Shaping a nanobody against a glutaredoxin domain

The surface this nanobody covers is made of several loops, the beginnings of helices and the edge of a strand. It belongs to a glutaredoxin domain-containing protein from the bacterial candidate phyla. All structures and outcomes here are computed, and no affinity has been measured.

The target sequence: MSKITIYSTATCGYCKMLKSYLQSKDIDYDEKHADQDQKLAEELYEKSGQLGVPFTIIEKEDGTVEKVLGFDRNKINSVLGIA

The starting nanobody: EVQLVESGGGLVQAGDSLRLSCTASGRSFSDAQTAWFRQAPGKEREFVSVIDLLLDRTDYADSVRGRFSISADSAKNTVYLQMNSLKPEDTAVYYCAVSETFLSYLPRGPEYYSHWGQGTQVTVSS

Co-folded model of the target and the binder:
């Protein structure tokens, strides 16, 4: 079972769309609120090279780590095996 | 496969207007961010404008703000760039490009754009 972490901010429209999409597929995720914690904003920059959100890290059962920048439904589907 | 075709370029005089069109096949512009870039001889591609139809947002480079206007016609799957008060400095090949990377900000860097048209020449004489 994949472990999904989303970096987000309160005012991010595409973050809301991504969360709604995952919820509609009954997919659980953890959220890191990059607008509420300077350390999380620094972590976002270190891992993605920029400060935009959403940014999603997917840790698969086989140990593979995938990173998805932005709300990219095709990439999310491909990584998670959603038809 | 996404294919983008620009049209509407030409030779005009300073102060004239042109409207560029970018028509997509294989994908709806409503599912993508569409931008115009331009490249003058010997220079790097530079951002001109971007439209995001999902969140109804636009952005412009400072050099064109107030003179250029980006818009879309979803029924024709076409994005337009209305260029008014053209200057010799606007002379360039104009490219449209699409991105599927939807972020909290509108992307200005060409690295965010995955599909590009072939370009249309705009030449502004004094």
């Amino acid at each position: 079972m994949s472990k999904i972490t989303i970096y987000s901010t309160a005012t991010c429209g595409y973050c809301k769309m991504l969360k709604s999409y995952l919820q509609s597929k009954d997919i659980d995720y953890d959220e890191k609120h990059a607008d509420q914690d300077q350390k999380l904003a620094e972590e976002l920059y270190e891992k993605s090279g920029q400060l935009g959100v959403p940014f999603t890290i997917i840790e698969k059962e086989d140990g593979t780590v995938e990173k998805v920048l932005g709300f990219d439904r095709n990439k999310i589907n491909s990584v998670l095996g959603i038809a | 496969e996404v294919q983008l075709v620009e049209s509407g370029g030409g030779l005009v005089q300073a102060g004239d207007s042109l409207r560029l069109s970018c028509t997509a096949s294989g994908r709806s512009f409503s599912d993508a961010q569409t931008a115009w870039f331009r490249q003058a001889p010997g220079k790097e591609r530079e951002f001109v404008s971007v439209i995001d139809l999902l969140l109804d947002r636009t952005d412009y480079a400072d050099s064109v703000r107030g003179r250029f206007s980006i818009s879309a016609d979803s029924a024709k799957n076409t994005v337009y760039l209305q260029m008014n008060s053209l200057k010799p400095e606007d002379t360039a090949v104009y490219y449209c490009a699409v991105s599927e990377t939807f972020l909290s900000y509108l992307p200005r860097g060409p690295e965010y754009y995955s599909h590009w048209g072939q370009g249309t020449q705009v030449t502004v004489s004094s």

Residues are numbered sequentially along each chain, without an antibody numbering scheme. The binder's CDR2 loop rests on the target's Tyr14, while CDR3 lies across the target's Val53, Leu69 and Phe71. Every swap is in the binder, and each round is compared with the running best.

The binder's Leu55, in CDR2, packs against the target's Tyr14. What does L55M do?

Prediction: The modelled interaction gets stronger, and the swap is kept. Met55 still touches Tyr14 and also reaches the target's Gly13 and Met17. A longer, flexible nonpolar chain probably covers more of this helix.

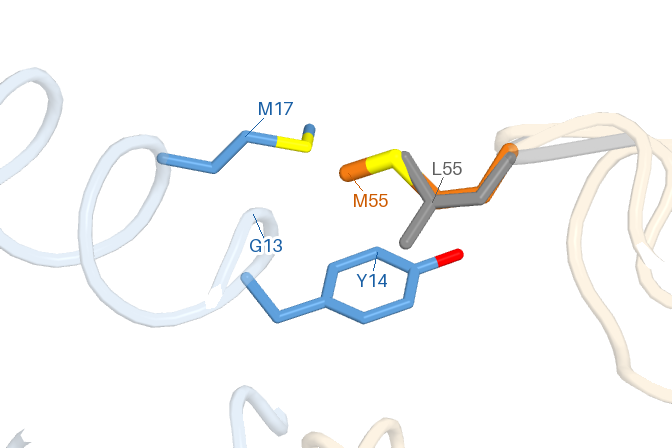
L55M beside the target's Gly13, Tyr14 and Met17, with the old side chain gray, the new one orange and target residues blue. Throughout, dashed lines are the polar contacts of just the one model drawn; a bond that most other predictions lack is treated as absent in the text.

In CDR3, Glu100 sits near the like charge of the target's Asp72, and Thr101 packs on the target's Leu69. How do E100P and T101I fare together?

Prediction: Predicted affinity rises, and both are carried forward. Pro100 packs against Asp72 and Ile101 against Leu69, though the binder's Ser104 loses touch with the target's Cys12. Removing charge repulsion and giving Leu69 a greasier partner could each help, but this round cannot separate them.

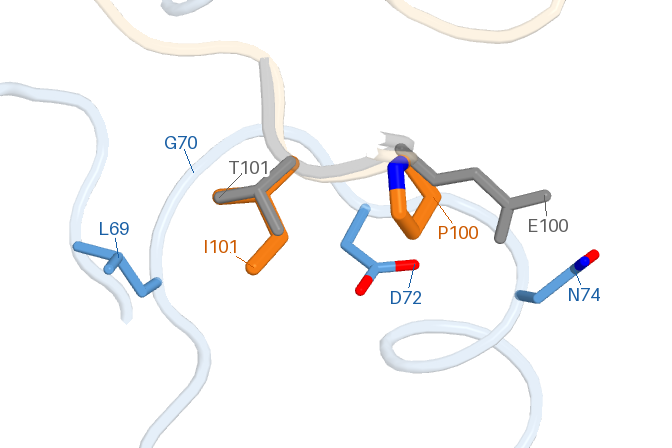
E100P and T101I with the target's Leu69, Gly70, Asp72 and Asn74.

Gln33 in CDR1 has no steady contact. In CDR3, Leu103 touches the target's Gly52, Val53, Leu69 and Gly70, while Tyr105 touches Gly52 and hydrogen-bonds to the target's Gln50. What follows from Q33L, L103M and Y105V?

Prediction: The trio scores above the running best and replaces it. Leu33 makes no steady contact either, Met103 packs on Gln50, Gly52 and Leu69, and Val105 keeps only Gly52. The hydrogen bond to Gln50 seems dispensable in this combination, although no single swap can take the credit.

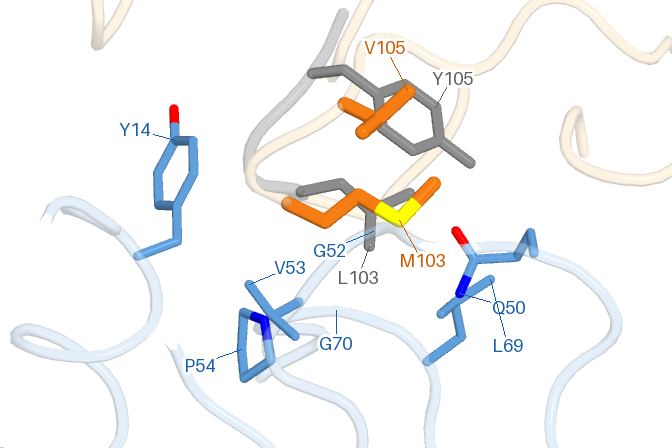
L103M and Y105V among target residues including Gln50, Gly52, Val53 and Leu69.

Phe102 in CDR3 now packs on the target's Tyr14 and shares a backbone hydrogen bond with the target's Phe71. What happens with F102L?

Prediction: This is a predicted gain, and it stays. Leu102 preserves both contacts and also packs on Phe71. A compact, branched side chain may fit between the two aromatic rings better than a third ring does.

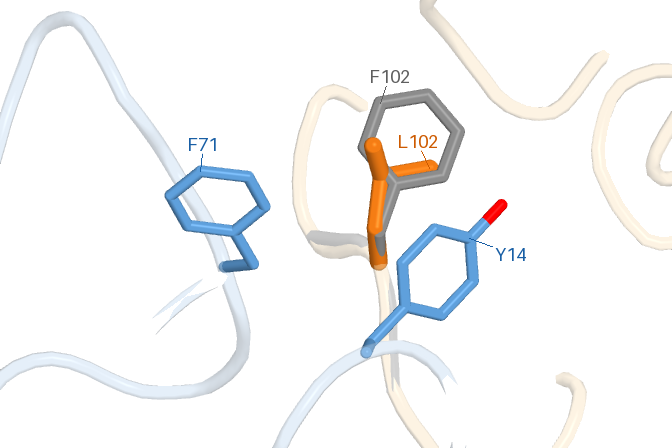
F102L with the target's Tyr14 and Phe71.

Arg57 in CDR2 only grazes the target's Tyr14, and Pro100 rests on the target's Asp72. Where do R57Y and P100N take the design?

Prediction: It scores below the running best, so both are dropped. Tyr57 finds no steady partner, and Asn100 merely brushes the target's Phe71, Asp72 and Asn74. Losing proline's packing is a plausible cause, but the swap at 57 may contribute.

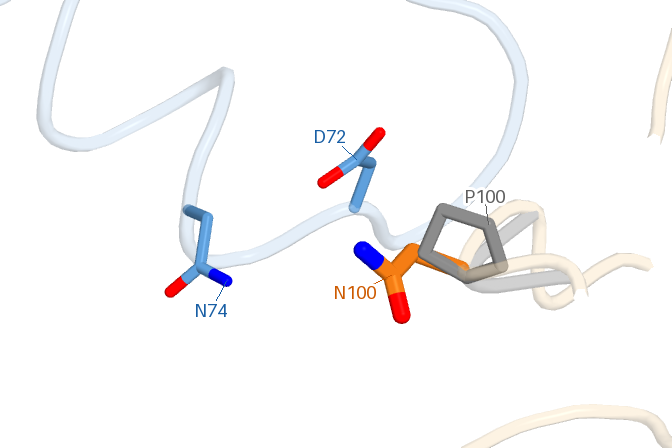
P100N near the target's Asp72 and Asn74.

Leu102 packs on the target's Tyr14 and Phe71, with a backbone bond to the latter. What is the effect of L102N?

Prediction: Predicted affinity falls sharply, and leucine stays. Asn102 retains the backbone bond and the Tyr14 contact but stops packing on Phe71. Asparagine is close to leucine in size, so the likely problem is a polar amide in a hydrophobic spot.

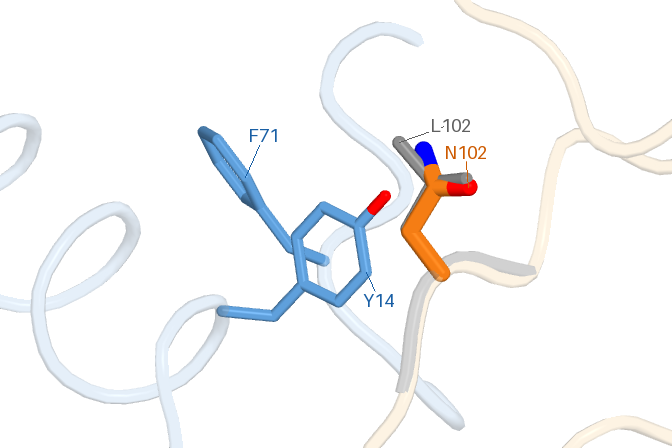
L102N with the target's Tyr14 and Phe71.

From that same leucine, lying against Tyr14 and Phe71, what does L102Y bring?

Prediction: A large predicted loss rules it out. The variant has no reliable modelled pose, so its contacts cannot be read. Since phenylalanine was accommodated earlier, tyrosine's extra hydroxyl may be too long or too polar for this space.

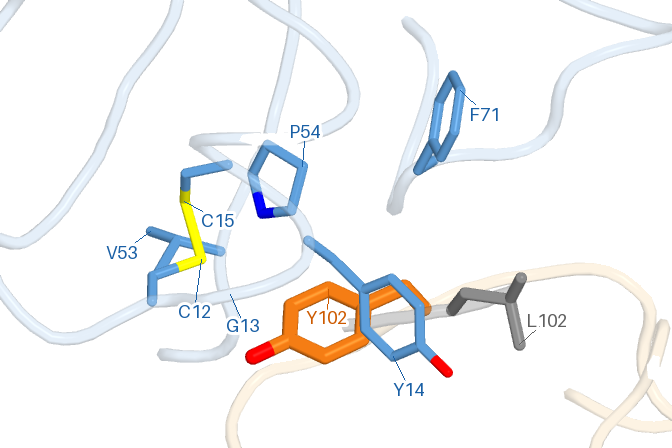
L102Y, laid onto the earlier design's pose, with target residues including Tyr14, Val53, Pro54 and Phe71.

Arg27 in CDR1 makes only glancing contact with the target's Asn74. Does R27K matter?

Prediction: The modelled interaction is essentially unchanged, and arginine remains. Lys27 skims Asn74 just as lightly. Trading one long, positive side chain for another at the rim probably alters little.

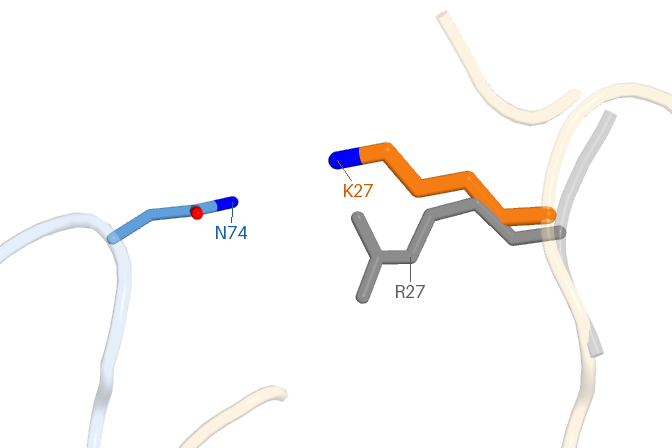
R27K near the target's Asn74.

Ile101 packs on the target's Leu69. How does its isomer compare, in I101L?

Prediction: The swap is expected to reduce affinity and is set aside. Leu101 still touches Leu69, but the binder's Pro100 loses Asp72, and its Met103 loses Gln50 and Gly52. Isoleucine branches right next to the backbone, which may hold its neighbours in position.

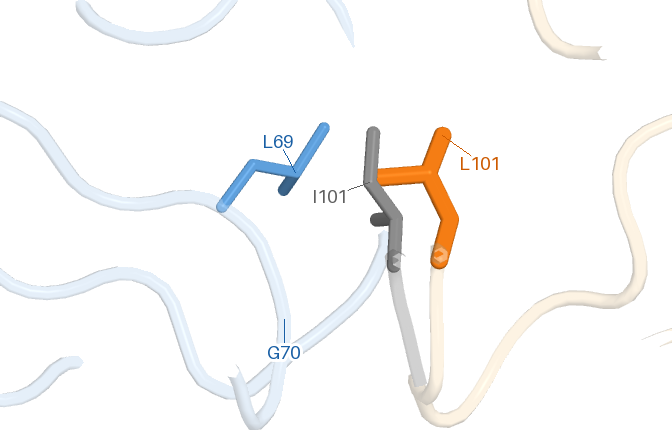
I101L with the target's Leu69 and Gly70.

Arg27 brushes the target's Asn74, Leu54 in CDR2 packs on the target's Tyr14 and Met17, and Leu102 lies against Tyr14 and Phe71. What comes of combining R27F, L54Q and L102Y?

Prediction: The variant scores far below the running best and is discarded. Its placement on the target is uncertain. L102Y alone had a similar effect, so we learn little about the other two swaps.

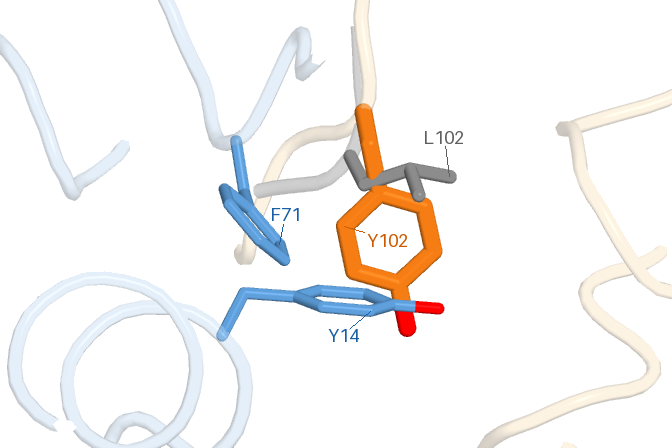
L102Y, laid onto the earlier design's pose, with the target's Tyr14 and Phe71.

Ile101 touches the target's Leu69, and Met103 spans the target's Gln50, Gly52 and Leu69. What about I101Y with M103Y?

Prediction: The modelled interaction gets much weaker, and neither is kept. Both tyrosines touch Leu69, and Tyr103 also touches Gly52 but misses Gln50. The binder's Pro100, Leu102 and Val105 lose their packing on Asp72, Phe71 and Gly52, respectively. One or both rings may be pushing CDR3 out of its seat.

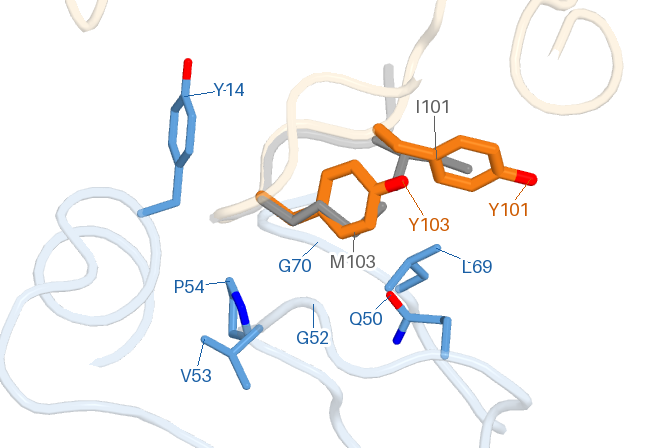
I101Y and M103Y among target residues including Gln50, Gly52 and Leu69.

Leu54 packs on the target's Tyr14 and Met17. Ser104 in CDR3 packs on the target's Val53 and hydrogen-bonds to its backbone through both main chain and hydroxyl. How do L54K and S104A perform?

Prediction: Predicted affinity falls, so the running best stands. Lys54 keeps both partners. Ala104 retains the main-chain bond and touches the target's Cys12, but gives up the hydroxyl bond and Val53 packing. Elsewhere in the binder, Met55 regains Met17, Met103 trades Gln50 for Val53, and Val105 leaves Gly52. Either the missing hydroxyl or the new charge could be responsible.

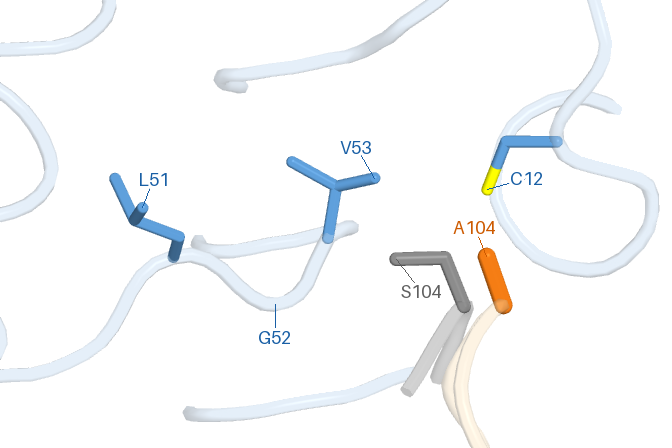
S104A with the target's Cys12, Leu51, Gly52 and Val53.

Starting again from Ser104, with its two hydrogen bonds to the target's Val53, what does S104T do?

Prediction: It scores about level with the running best, which keeps serine. Thr104 preserves both bonds and the Val53 packing, and adds contact with Cys12. This suggests that the hydroxyl is the useful feature and the extra methyl is simply tolerated.

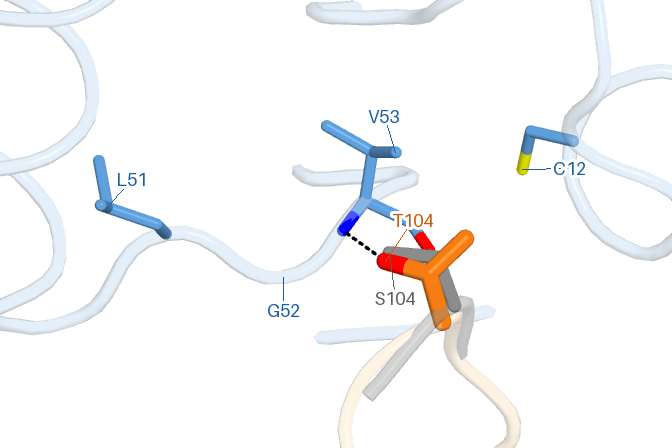
S104T with the target's Cys12, Leu51, Gly52 and Val53.

Pro100 packs against the target's Asp72. What changes with P100G?

Prediction: The result is a predicted loss, and proline is retained. Gly100 hardly reaches Phe71 or Asp72. Proline's ring probably supplies both contact and loop stiffness, a reading that also fits the round with asparagine.

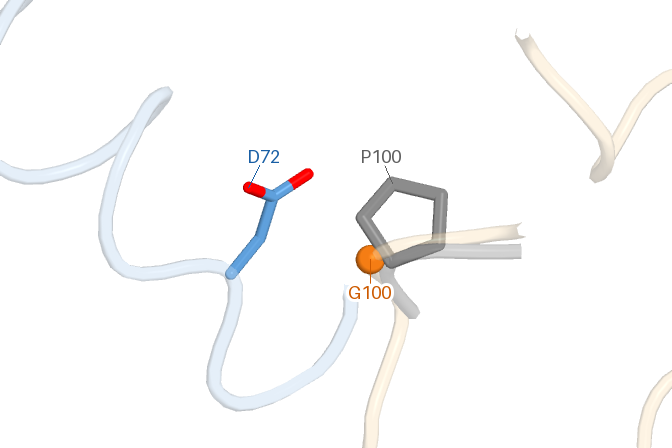
P100G beside the target's Asp72.

Leu54 lies on the target's Tyr14 and Met17, and Leu102 on Tyr14 and Phe71. How does the pair L54F and L102W fare?

Prediction: Predicted affinity falls steeply, and both leucines stay. No dependable pose emerges. Crowding by tryptophan would fit the tyrosine result at 102, but the part played by Phe54 is unknown.

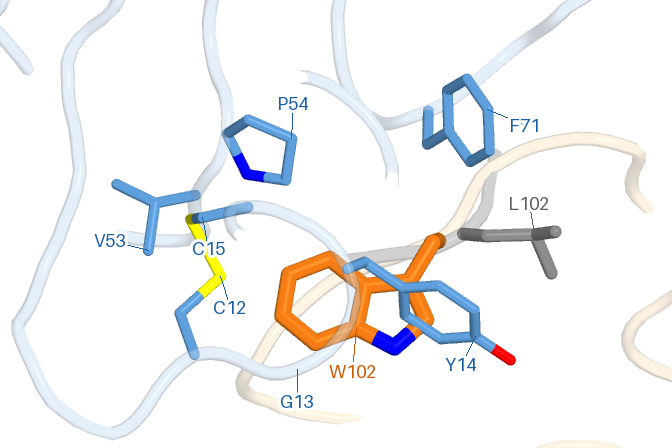
L102W, laid onto the earlier design's pose, with target residues including Tyr14, Val53, Pro54 and Phe71.

Ser104 bonds to the target's Val53, while Tyr112, further along CDR3, packs on the target's Leu69. What do S104Y and Y112G produce?

Prediction: The pair is expected to reduce affinity greatly and is not adopted. The binder cannot be placed with confidence. A large ring may not fit where serine sat, and glycine has no side chain to cover Leu69; either could explain the loss.

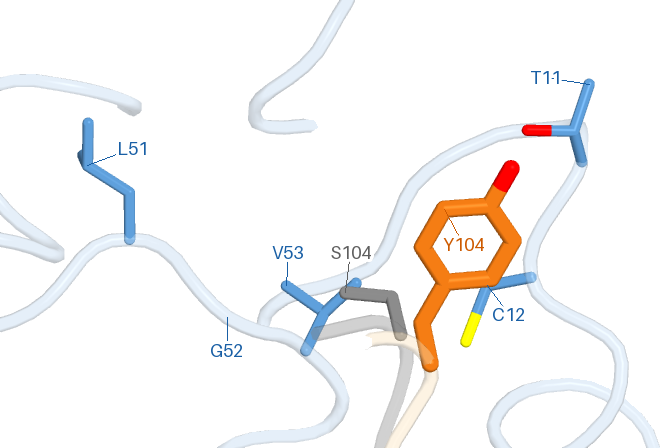
S104Y with the target's Thr11, Cys12, Leu51, Gly52 and Val53.

The best design overall is the one from round four, carrying Q33L, L55M, E100P, T101I, F102L, L103M and Y105V. It scores far above the start, and its interface is predicted with confidence.

Its sequence: EVQLVESGGGLVQAGDSLRLSCTASGRSFSDALTAWFRQAPGKEREFVSVIDLLMDRTDYADSVRGRFSISADSAKNTVYLQMNSLKPEDTAVYYCAVSPILMSVLPRGPEYYSHWGQGTQVTVSS

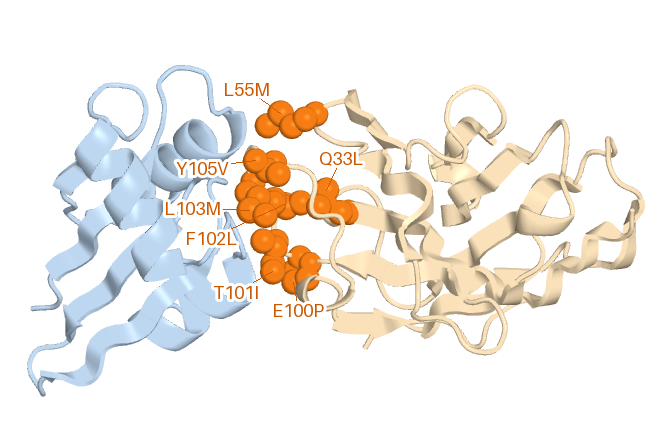
The final complex, with the target pale blue, the binder pale orange and side chains that differ from the start as orange spheres.

What does this target want from a binder? The predictions favor a largely nonpolar CDR3 anchored by backbone hydrogen bonds, from binder position 102 to the target's Phe71 and from 104 to the target's Val53. Position 102 does best with leucine, against Tyr14 and Phe71, and 104 with a small hydroxyl side chain, serine or threonine. Proline suits 100, beside Asp72, and isoleucine suits 101, on Leu69. The binder's Met103, Val105 and Tyr112 complete the cover over Gln50, Gly52 and Leu69, though none is tested alone. In CDR2, flexible Met55 joins Leu54 and the hydrogen-bonding Asp52 around the target's Tyr14.

The predictions argue against asparagine or tyrosine at 102, glycine at 100 and leucine at 101. With less certainty, because these are changed only in combination, they also discourage a negative charge facing Asp72, loss of the hydroxyl at 104, and bulky rings in the stretch from 101 to 104.